Designing a minibinder against a GntR family transcriptional regulator

The target was a GntR family transcriptional regulator from Alphaproteobacteria.

Target sequence: MPSPTLSLHDIADFPVVRFRSVAADSGYGPAWCAEMDALIEGGARFVLIYPKAERDETHEDRKVRGAWLKQNKDRLAKVCLGLIVVESDAARRAELEAMLPNLVRAFGTPQVATGSMDEAQVLARRLLAGEALDVV

Starting binder sequence: MDFEEFERLLEELKDARDRGDRRAAERALRRLLRMARGYPELEEPLRIIRRMIRRGFFFSNPNFPILDWALIHLEEAYEEVARRRG

Folding the sequences together gives this model.
Amino acid sequence: MPSPTLSLHDIADFPVVRFRSVAADSGYGPAWCAEMDALIEGGARFVLIYPKAERDETHEDRKVRGAWLKQNKDRLAKVCLGLIVVESDAARRAELEAMLPNLVRAFGTPQVATGSMDEAQVLARRLLAGEALDVV
Amino acid sequence: MDFEEFERLLEELKDARDRGDRRAAERALRRLLRMARGYPELEEPLRIIRRMIRRGFFFSNPNFPILDWALIHLEEAYEEVARRRG
């Protein structure tokens, strides 16, 4: 069972897990990695929703998170039913969606982009109910 | 293919991404694409990264490290090609 409180991830609606971009202060990378490890170690399947970033990430935080992903992509894929990215700009969302199938193929964790947090939450519930991400 | 040079350019691409240097990333990528001609498994992830750079995704961080997925894909493909060494 994951900790009832995480600083970077809102788990109040677990197994729907939402990233709190406003909490991602400079130097947050190690805490992010620890929270991701805790979510995986909890053993329950979940869905991640990542809203649009509020600010740029430091070089060091980016390196730390990228290294974690490289080491742990298979662990993540075993429990994460999907990563839902919120991108409100339709043109940028369409471009992201065009790239996602190739990225998903490499990692095994499904990814999709949505236009709003409301849409993301609906999709997360559908994933938890067993629906596939790739809807034509 | 000159594997030592490819590895050097790959590191240059990763360093440019980390510091947000678009011009350095474009230079490294152009050379990587030329070297990857004839290696479809390298060309595909390189084209995705090129698209990310052109569309402003490579240097932005949209919350989860989605952009690192493309670099990891390229690294794994390269390791496979280098293991086959011809």
């Amino acid at each position: 069972m994951p900790s009832p409180t995480l600083s970077l991830h809102d788990i109040a609606d677990f197994p729907v897990v939402r990233f709190r971009s406003v909490a991602a202060d400079s130097g947050y990378g190690p805490a992010w990695c620890a929270e991701m490890d805790a979510l995986i170690e909890g053993g329950a399947r979940f869905v991640l929703i990542y809203p649009k970033a509020e600010r740029d990430e430091t070089h060091e935080d980016r390196k730390v998170r990228g290294a974690w992903l490289k080491q742990n992509k298979d662990r993540l894929a075993k429990v994460c039913l999907g990563l839902i990215v919120v991108e409100s700009d339709a043109a940028r969302r369409a471009e992201l969606e065009a790239m996602l199938p190739n990225l998903v193929r490499a990692f095994g964790t499904p990814q999709v982009a949505t236009g709003s947090m409301d849409e993301a939450q609906v999709l997360a519930r559908r994933l938890l109910a067993g629906e596939a991400l790739d809807v034509v | 293919m000159d594997f030592e040079e490819f590895e050097r350019l790959l590191e240059e691409l990763k360093d440019a991404r980390d510091r947000g240097d678009r011009r350095a990333a474009e230079r490294a990528l152009r050379r990587l694409l030329r070297m990857a001609r004839g290696y479809p498994e390298l060309e595909e992830p390189l084209r995705i990264i090129r698209r990310m750079i052109r569309r402003g995704f490579f240097f932005s961080n949209p919350n989860f490290p989605i952009l690192d997925w493309a670099l990891i894909h390229l690294e794994e493909a390269y390791e496979e090609v280098a293991r086959r060494r011809g």

All structures and effects described here are computed predictions, and none has been checked by experiment.

The first variant, F57L/N61H/I66L, was expected to hurt binding. In the starting binder, loop residue F57 lay against target R92, E95, L96 and M99, N61 hydrogen-bonded to target E57, and I66 in helix 4 rested on target V85 and Q111. The variant could not be placed reliably on the target, so its contacts offered no explanation.

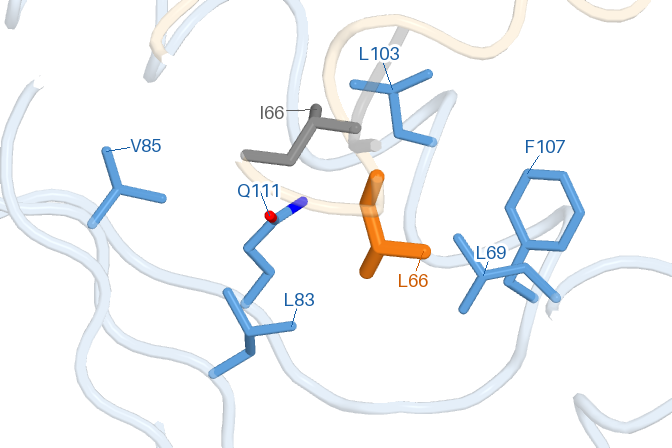
Binder mutation I66L near target V85 and Q111, with the old side chain gray, the new one orange and target residues blue. Here and below, any dashes link polar atoms that lie close in one sampled model; the text goes by what most predictions agree on, which may be fewer bonds.

R17Y/S60P made no real difference to the prediction. In binder helix 1, tyrosine removed a positive charge beside target R62, kept the packing there and added a backbone hydrogen bond. In the loop, S60 had only grazed target R92, and proline found no lasting partner. The starting design stayed.

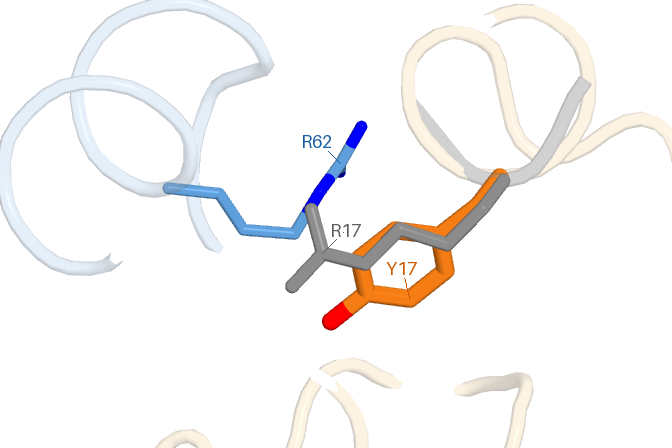
Binder mutation R17Y beside target R62.

A large loss was predicted for A70E/I72K, both in helix 4. Binder A70 had been just within reach of target L103, while I72 packed against target L69, K70 and F107. No dependable pose emerged, but putting charges against this largely hydrophobic surface was a plausible cause.

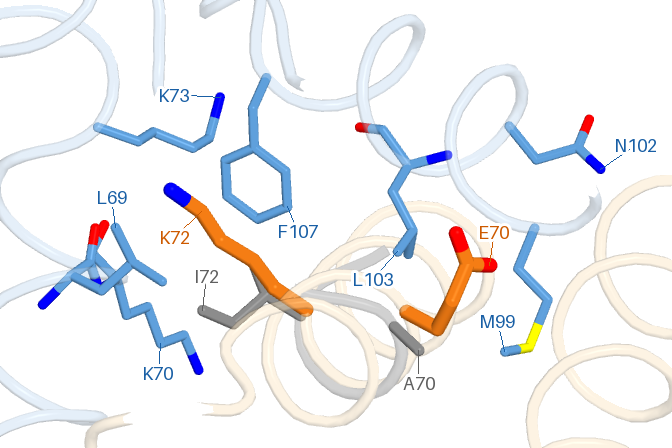
Binder mutations I72K and A70E, with the variant laid onto the earlier pose, near target L69, K70, L103 and F107.

D18R/N63D/D68I was also expected to hurt badly. Binder D18 had contacted target H59 and K63, N63 had hydrogen-bonded to the backbone of target A53, and D68 had brushed target R62 and L69. The variant's position was uncertain. Removing two acids near basic target residues, and replacing one with arginine, may have spoiled the charge match.

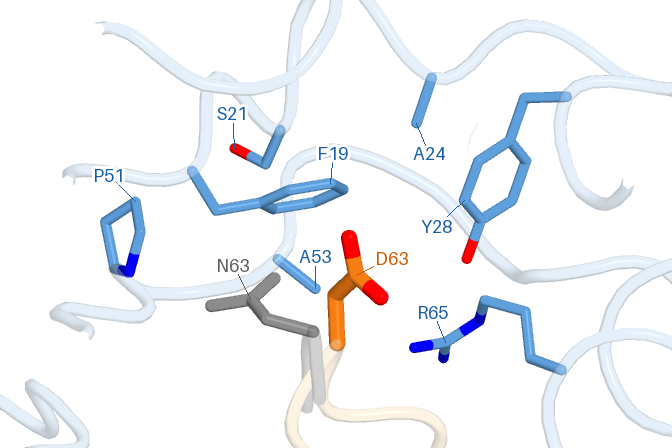
Binder mutation N63D near target F19, A53 and R65.

With D18E/F57L, predicted binding fell. The longer E18 hydrogen-bonded to target H59 and formed a salt bridge with R62. Binder L57, however, kept target L96 and M99 while losing R92 and E95, and the salt bridge from binder E44 to target R105 disappeared. Leucine seemed too small to cover the patch that the aromatic ring had spanned.

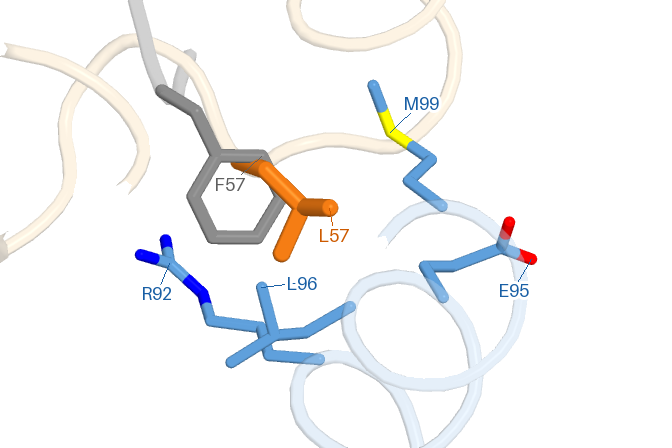
Binder mutation F57L facing target R92, E95, L96 and M99.

R17Y/D18W/P65I was expected to help, and it became the best design so far. Y17 again engaged target R62 and now hydrogen-bonded to R65 too, while W18 lay against target R62 and K63, whose long side chains can support an aromatic ring. In helix 4, P65 had scarcely reached target L69, whereas isoleucine packed against Y50, L69 and L83. Filling that hydrophobic patch probably contributed, though the three effects could not be separated.

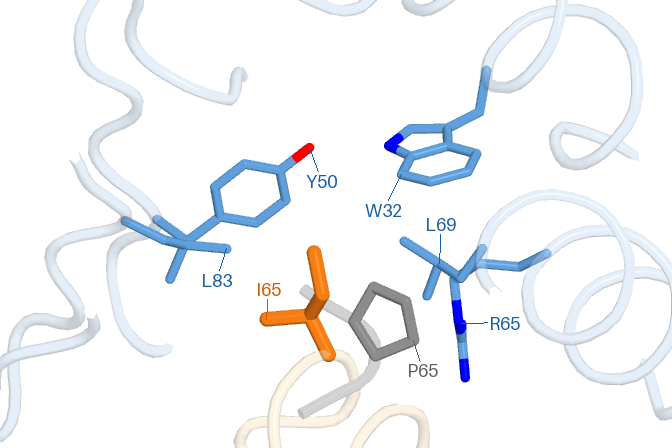
Binder mutation P65I among target Y50, L69 and L83.

F57Q/I66W was predicted to hurt. Glutamine gave up the ring's packing and only skimmed target R92 and E95, and binder R55 lost its backbone hydrogen bond to R92. Tryptophan extended position 66 from target V85 and L100 to L96, L103 and Q111 as well. That broader reach apparently could not offset the loss at 57, or brought a cost of its own.

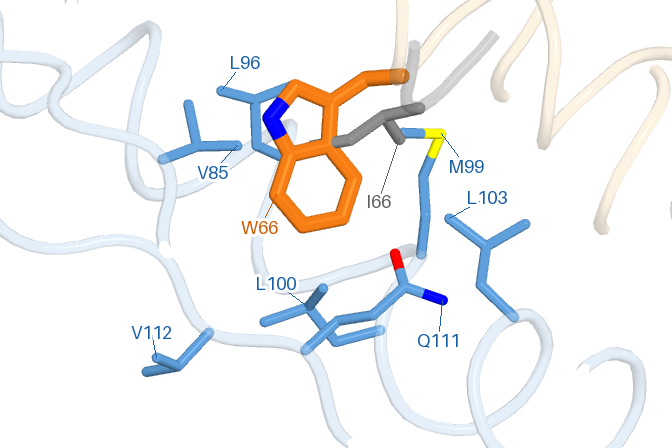
Binder mutation I66W near target V85, L96, L100, L103 and Q111.

Weaker binding was likewise expected from F64Q/E75W. The binder's loop residue F64 had packed against target Y50, R55 and R65, but glutamine met only target E57. In helix 4, tryptophan replaced a salt bridge to target K70 with a glancing contact. Either the lost ring or the lost charge could have been responsible.

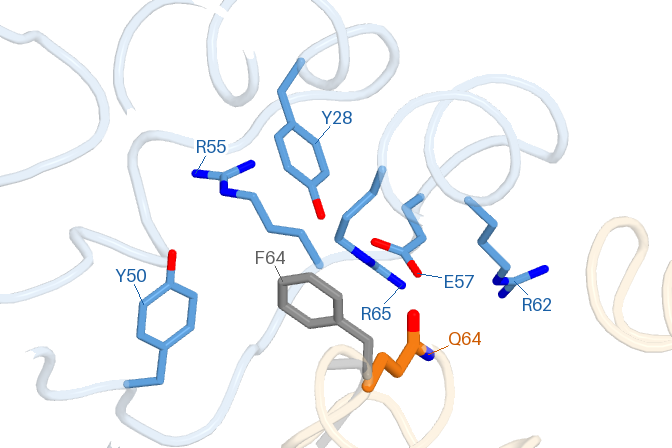
Binder mutation F64Q near target Y50, R55, E57 and R65.

N63P/I66P improved the prediction and was carried forward. Binder N63 had by then been only loosely engaged, whereas P63 settled against target F19, Y50 and R65. P66 retained target V85 and L100 and added Q111, and binder F64 moved from target Y50 and R65 to L96. Proline offers a compact nonpolar surface and restricts the backbone, so the pair may have steadied the turn from the loop into helix 4.

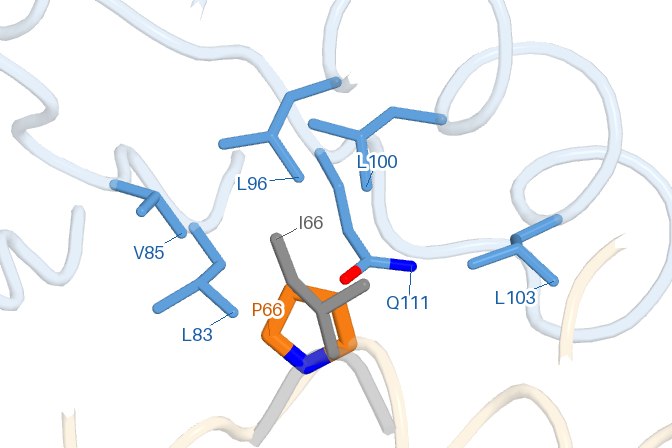
Binder mutation I66P near target V85, L100 and Q111.

W18D/W69A was expected to hurt severely. D18 formed a salt bridge with target R62, but in helix 4 the broad contact of W69 with target L69, L76, F107, T109 and Q111 gave way to alanine touching L103 and F107. The binder shifted, losing the links from its Y17 to target R65 and its E44 to target R105. Removing two large rings probably left too little to hold it in place.

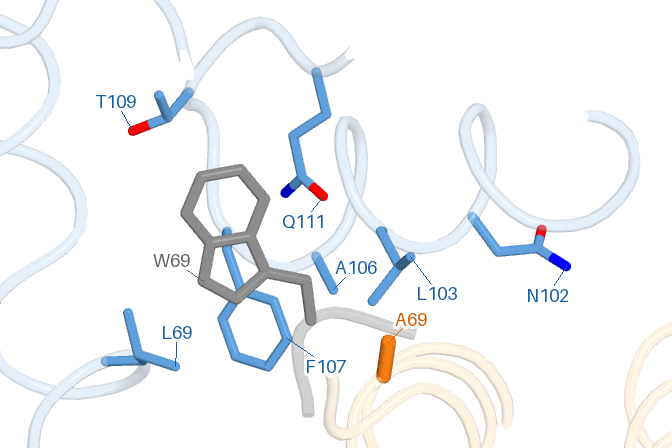
Binder mutation W69A near target L69, L103, F107 and Q111.

G20S/H73E was expected to help, giving a new best design so far. Just after helix 1, serine supplied a hydroxyl that glycine lacked and hydrogen-bonded to target R62. In helix 4, E73 kept the histidine's contact with target A106 but lost F107, while binder P66 gained target L83. The hydrogen bond was a plausible benefit, but the contacts at this stage showed no advantage for glutamate.

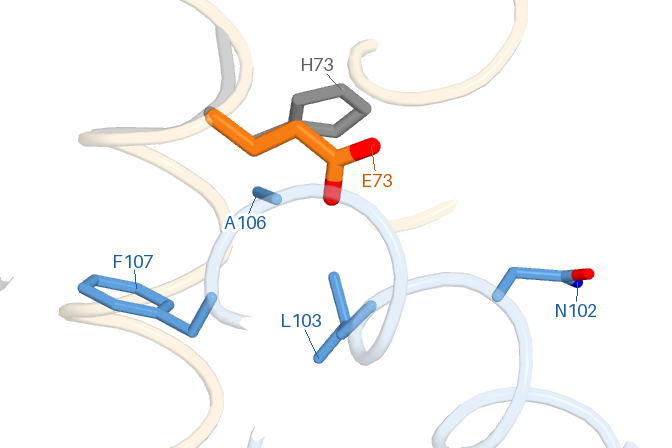
Binder mutation H73E beside target A106 and F107.

For I48F/W69I, the prediction was a steep decline. In helix 3, phenylalanine added target M99 to the existing contact with L103. Binder I69 kept target F107 and gained L103, but lost L69, L83, T109 and Q111. The salt bridge from binder E44 to target R105 also broke. Either the added bulk or the reduced coverage could have disturbed the fit.

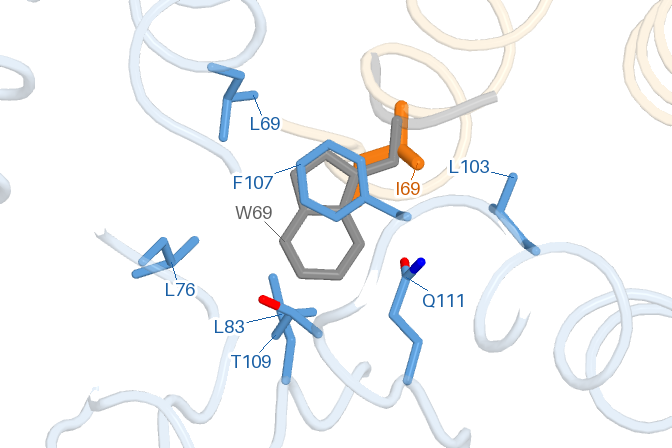
Binder mutation W69I near target L69, L83, L103, F107 and Q111.

N61K/W69I was expected to help, and both mutations were kept. Loop residue N61 had hardly touched target A53, whereas lysine packed against it and formed a salt bridge with target D56. I69 contacted target L103, F107 and Q111, and binder R51 gained a salt bridge to target E95. Tryptophan was therefore dispensable in this setting, which cast suspicion on I48F in the previous variant, although K61 might have been compensating for a cost here.

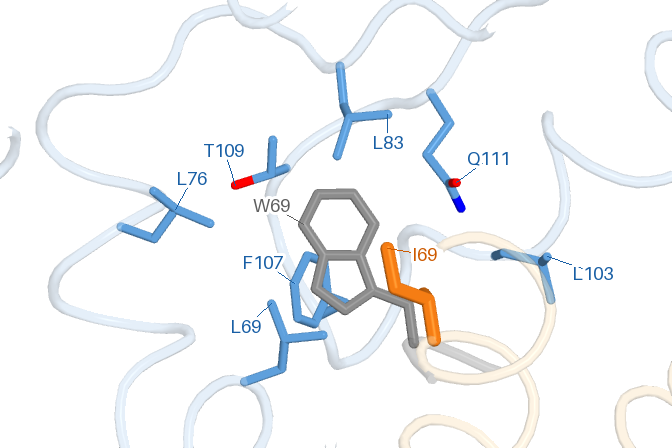
Binder mutation W69I near target L103, F107 and Q111.

D15E/R55L left predicted binding about level and was not adopted. Position 15 in helix 1 went from brushing target H59 to having no stable contact. In helix 3, leucine lost the salt bridge to target E95 but still packed against it and made a backbone hydrogen bond to R92. These exchanges appeared to balance out.

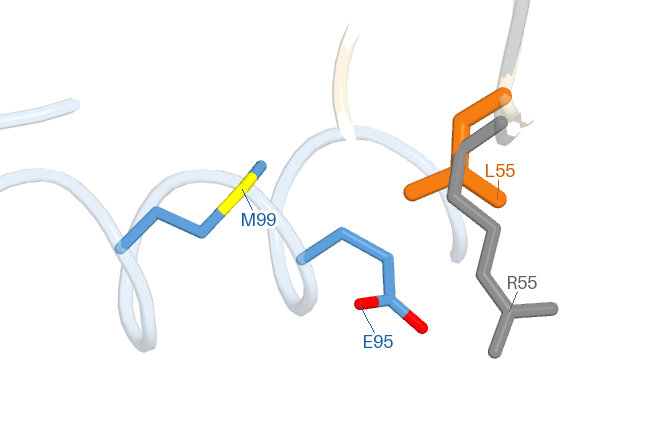
Binder mutation R55L near target E95 and M99.

I48F/S60P/E76D was expected to hurt greatly. F48 left target M99 and L103 for N102, and P60, lacking serine's hydroxyl, lost a hydrogen bond to target R92. In helix 4, the shorter D76 kept a salt bridge to target K70 but no longer packed against K73 and A106. The whole binder moved, and its Y17 lost the hydrogen bonds to target R62 and R65, suggesting a disturbance well beyond the mutated sites.

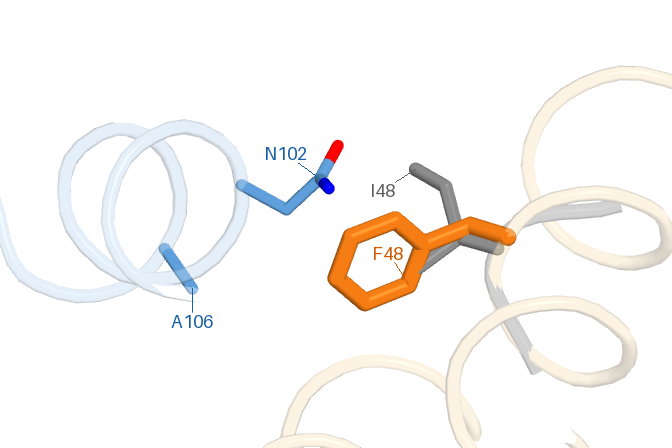
Binder mutation I48F, with the old binder laid onto the new pose, near target N102 and A106.

Another large drop was predicted for I48F/F64Q. F48 reached target M99, N102 and L103, while Q64 gave up target L96 for faint contact with R62 and R65. Binder R51, I65 and A70 lost packing against target M99, L69 and L103, respectively. Every variant containing I48F fared much worse, suggesting that the ring fitted poorly however much it touched, though it was never tested alone.

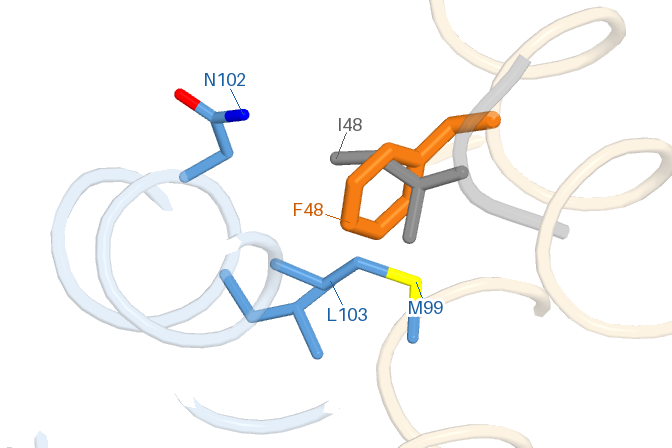
Binder mutation I48F beside target M99, N102 and L103.

R19D/S60P/E76D was expected to hurt as well. D19 gained a hydrogen bond to target H59, which arginine had only grazed, and D76 formed salt bridges with target K70 and K73. But P60 again lost the bond to target R92, binder Y17 lost target R65, and binder I65 lost target R65 and L69. Proline at 60 had been tolerated earlier, when serine made no such bond, so its cost may have depended on the surrounding loop.

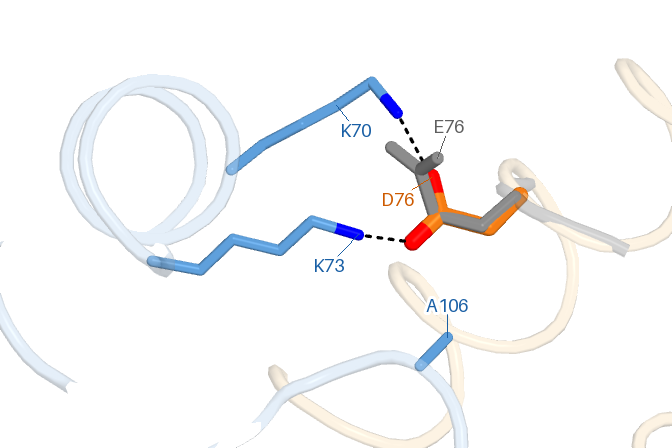
Binder mutation E76D near target K70, K73 and A106.

The best design overall carried R17Y/D18W/G20S/N61K/N63P/P65I/I66P/W69I/H73E. Its predicted binding was far better than that of the start, and its interface was modelled with confidence. In that structure, binder E73 also hydrogen-bonded to the target backbone from V104 to F107.

Final binder sequence: MDFEEFERLLEELKDAYWRSDRRAAERALRRLLRMARGYPELEEPLRIIRRMIRRGFFFSKPPFIPLDIALIELEEAYEEVARRRG

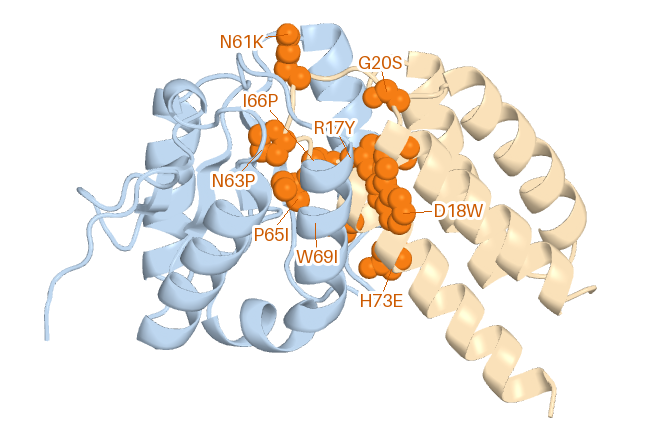
The final complex, with the target pale blue, the binder pale orange and side chains that differ from the start as orange spheres.

Taken together, the predictions favored a hydrophobic center with well-fitted side chains. Binder I65 covered target Y50, L69 and L83, I69 and I72 shared target F107, and I48 met target M99 and L103. In the loop, they favored phenylalanine at 57, against target R92, E95, L96 and M99, and at 64, along with prolines at 63 and 66.

Around that center, they favored aromatic residues at binder 17 and 18 and serine at 20, facing target R62. Serine at 60 paired with target R92, lysine at 61 with target D56, and glutamates at 44 and 76 with target R105 and K70. They disfavored variants with phenylalanine at 48, smaller or polar replacements for F57 and F64, alanine at 69, or charges at 70 and 72. Because mutations always came in groups, these preferences remain inferences about combinations.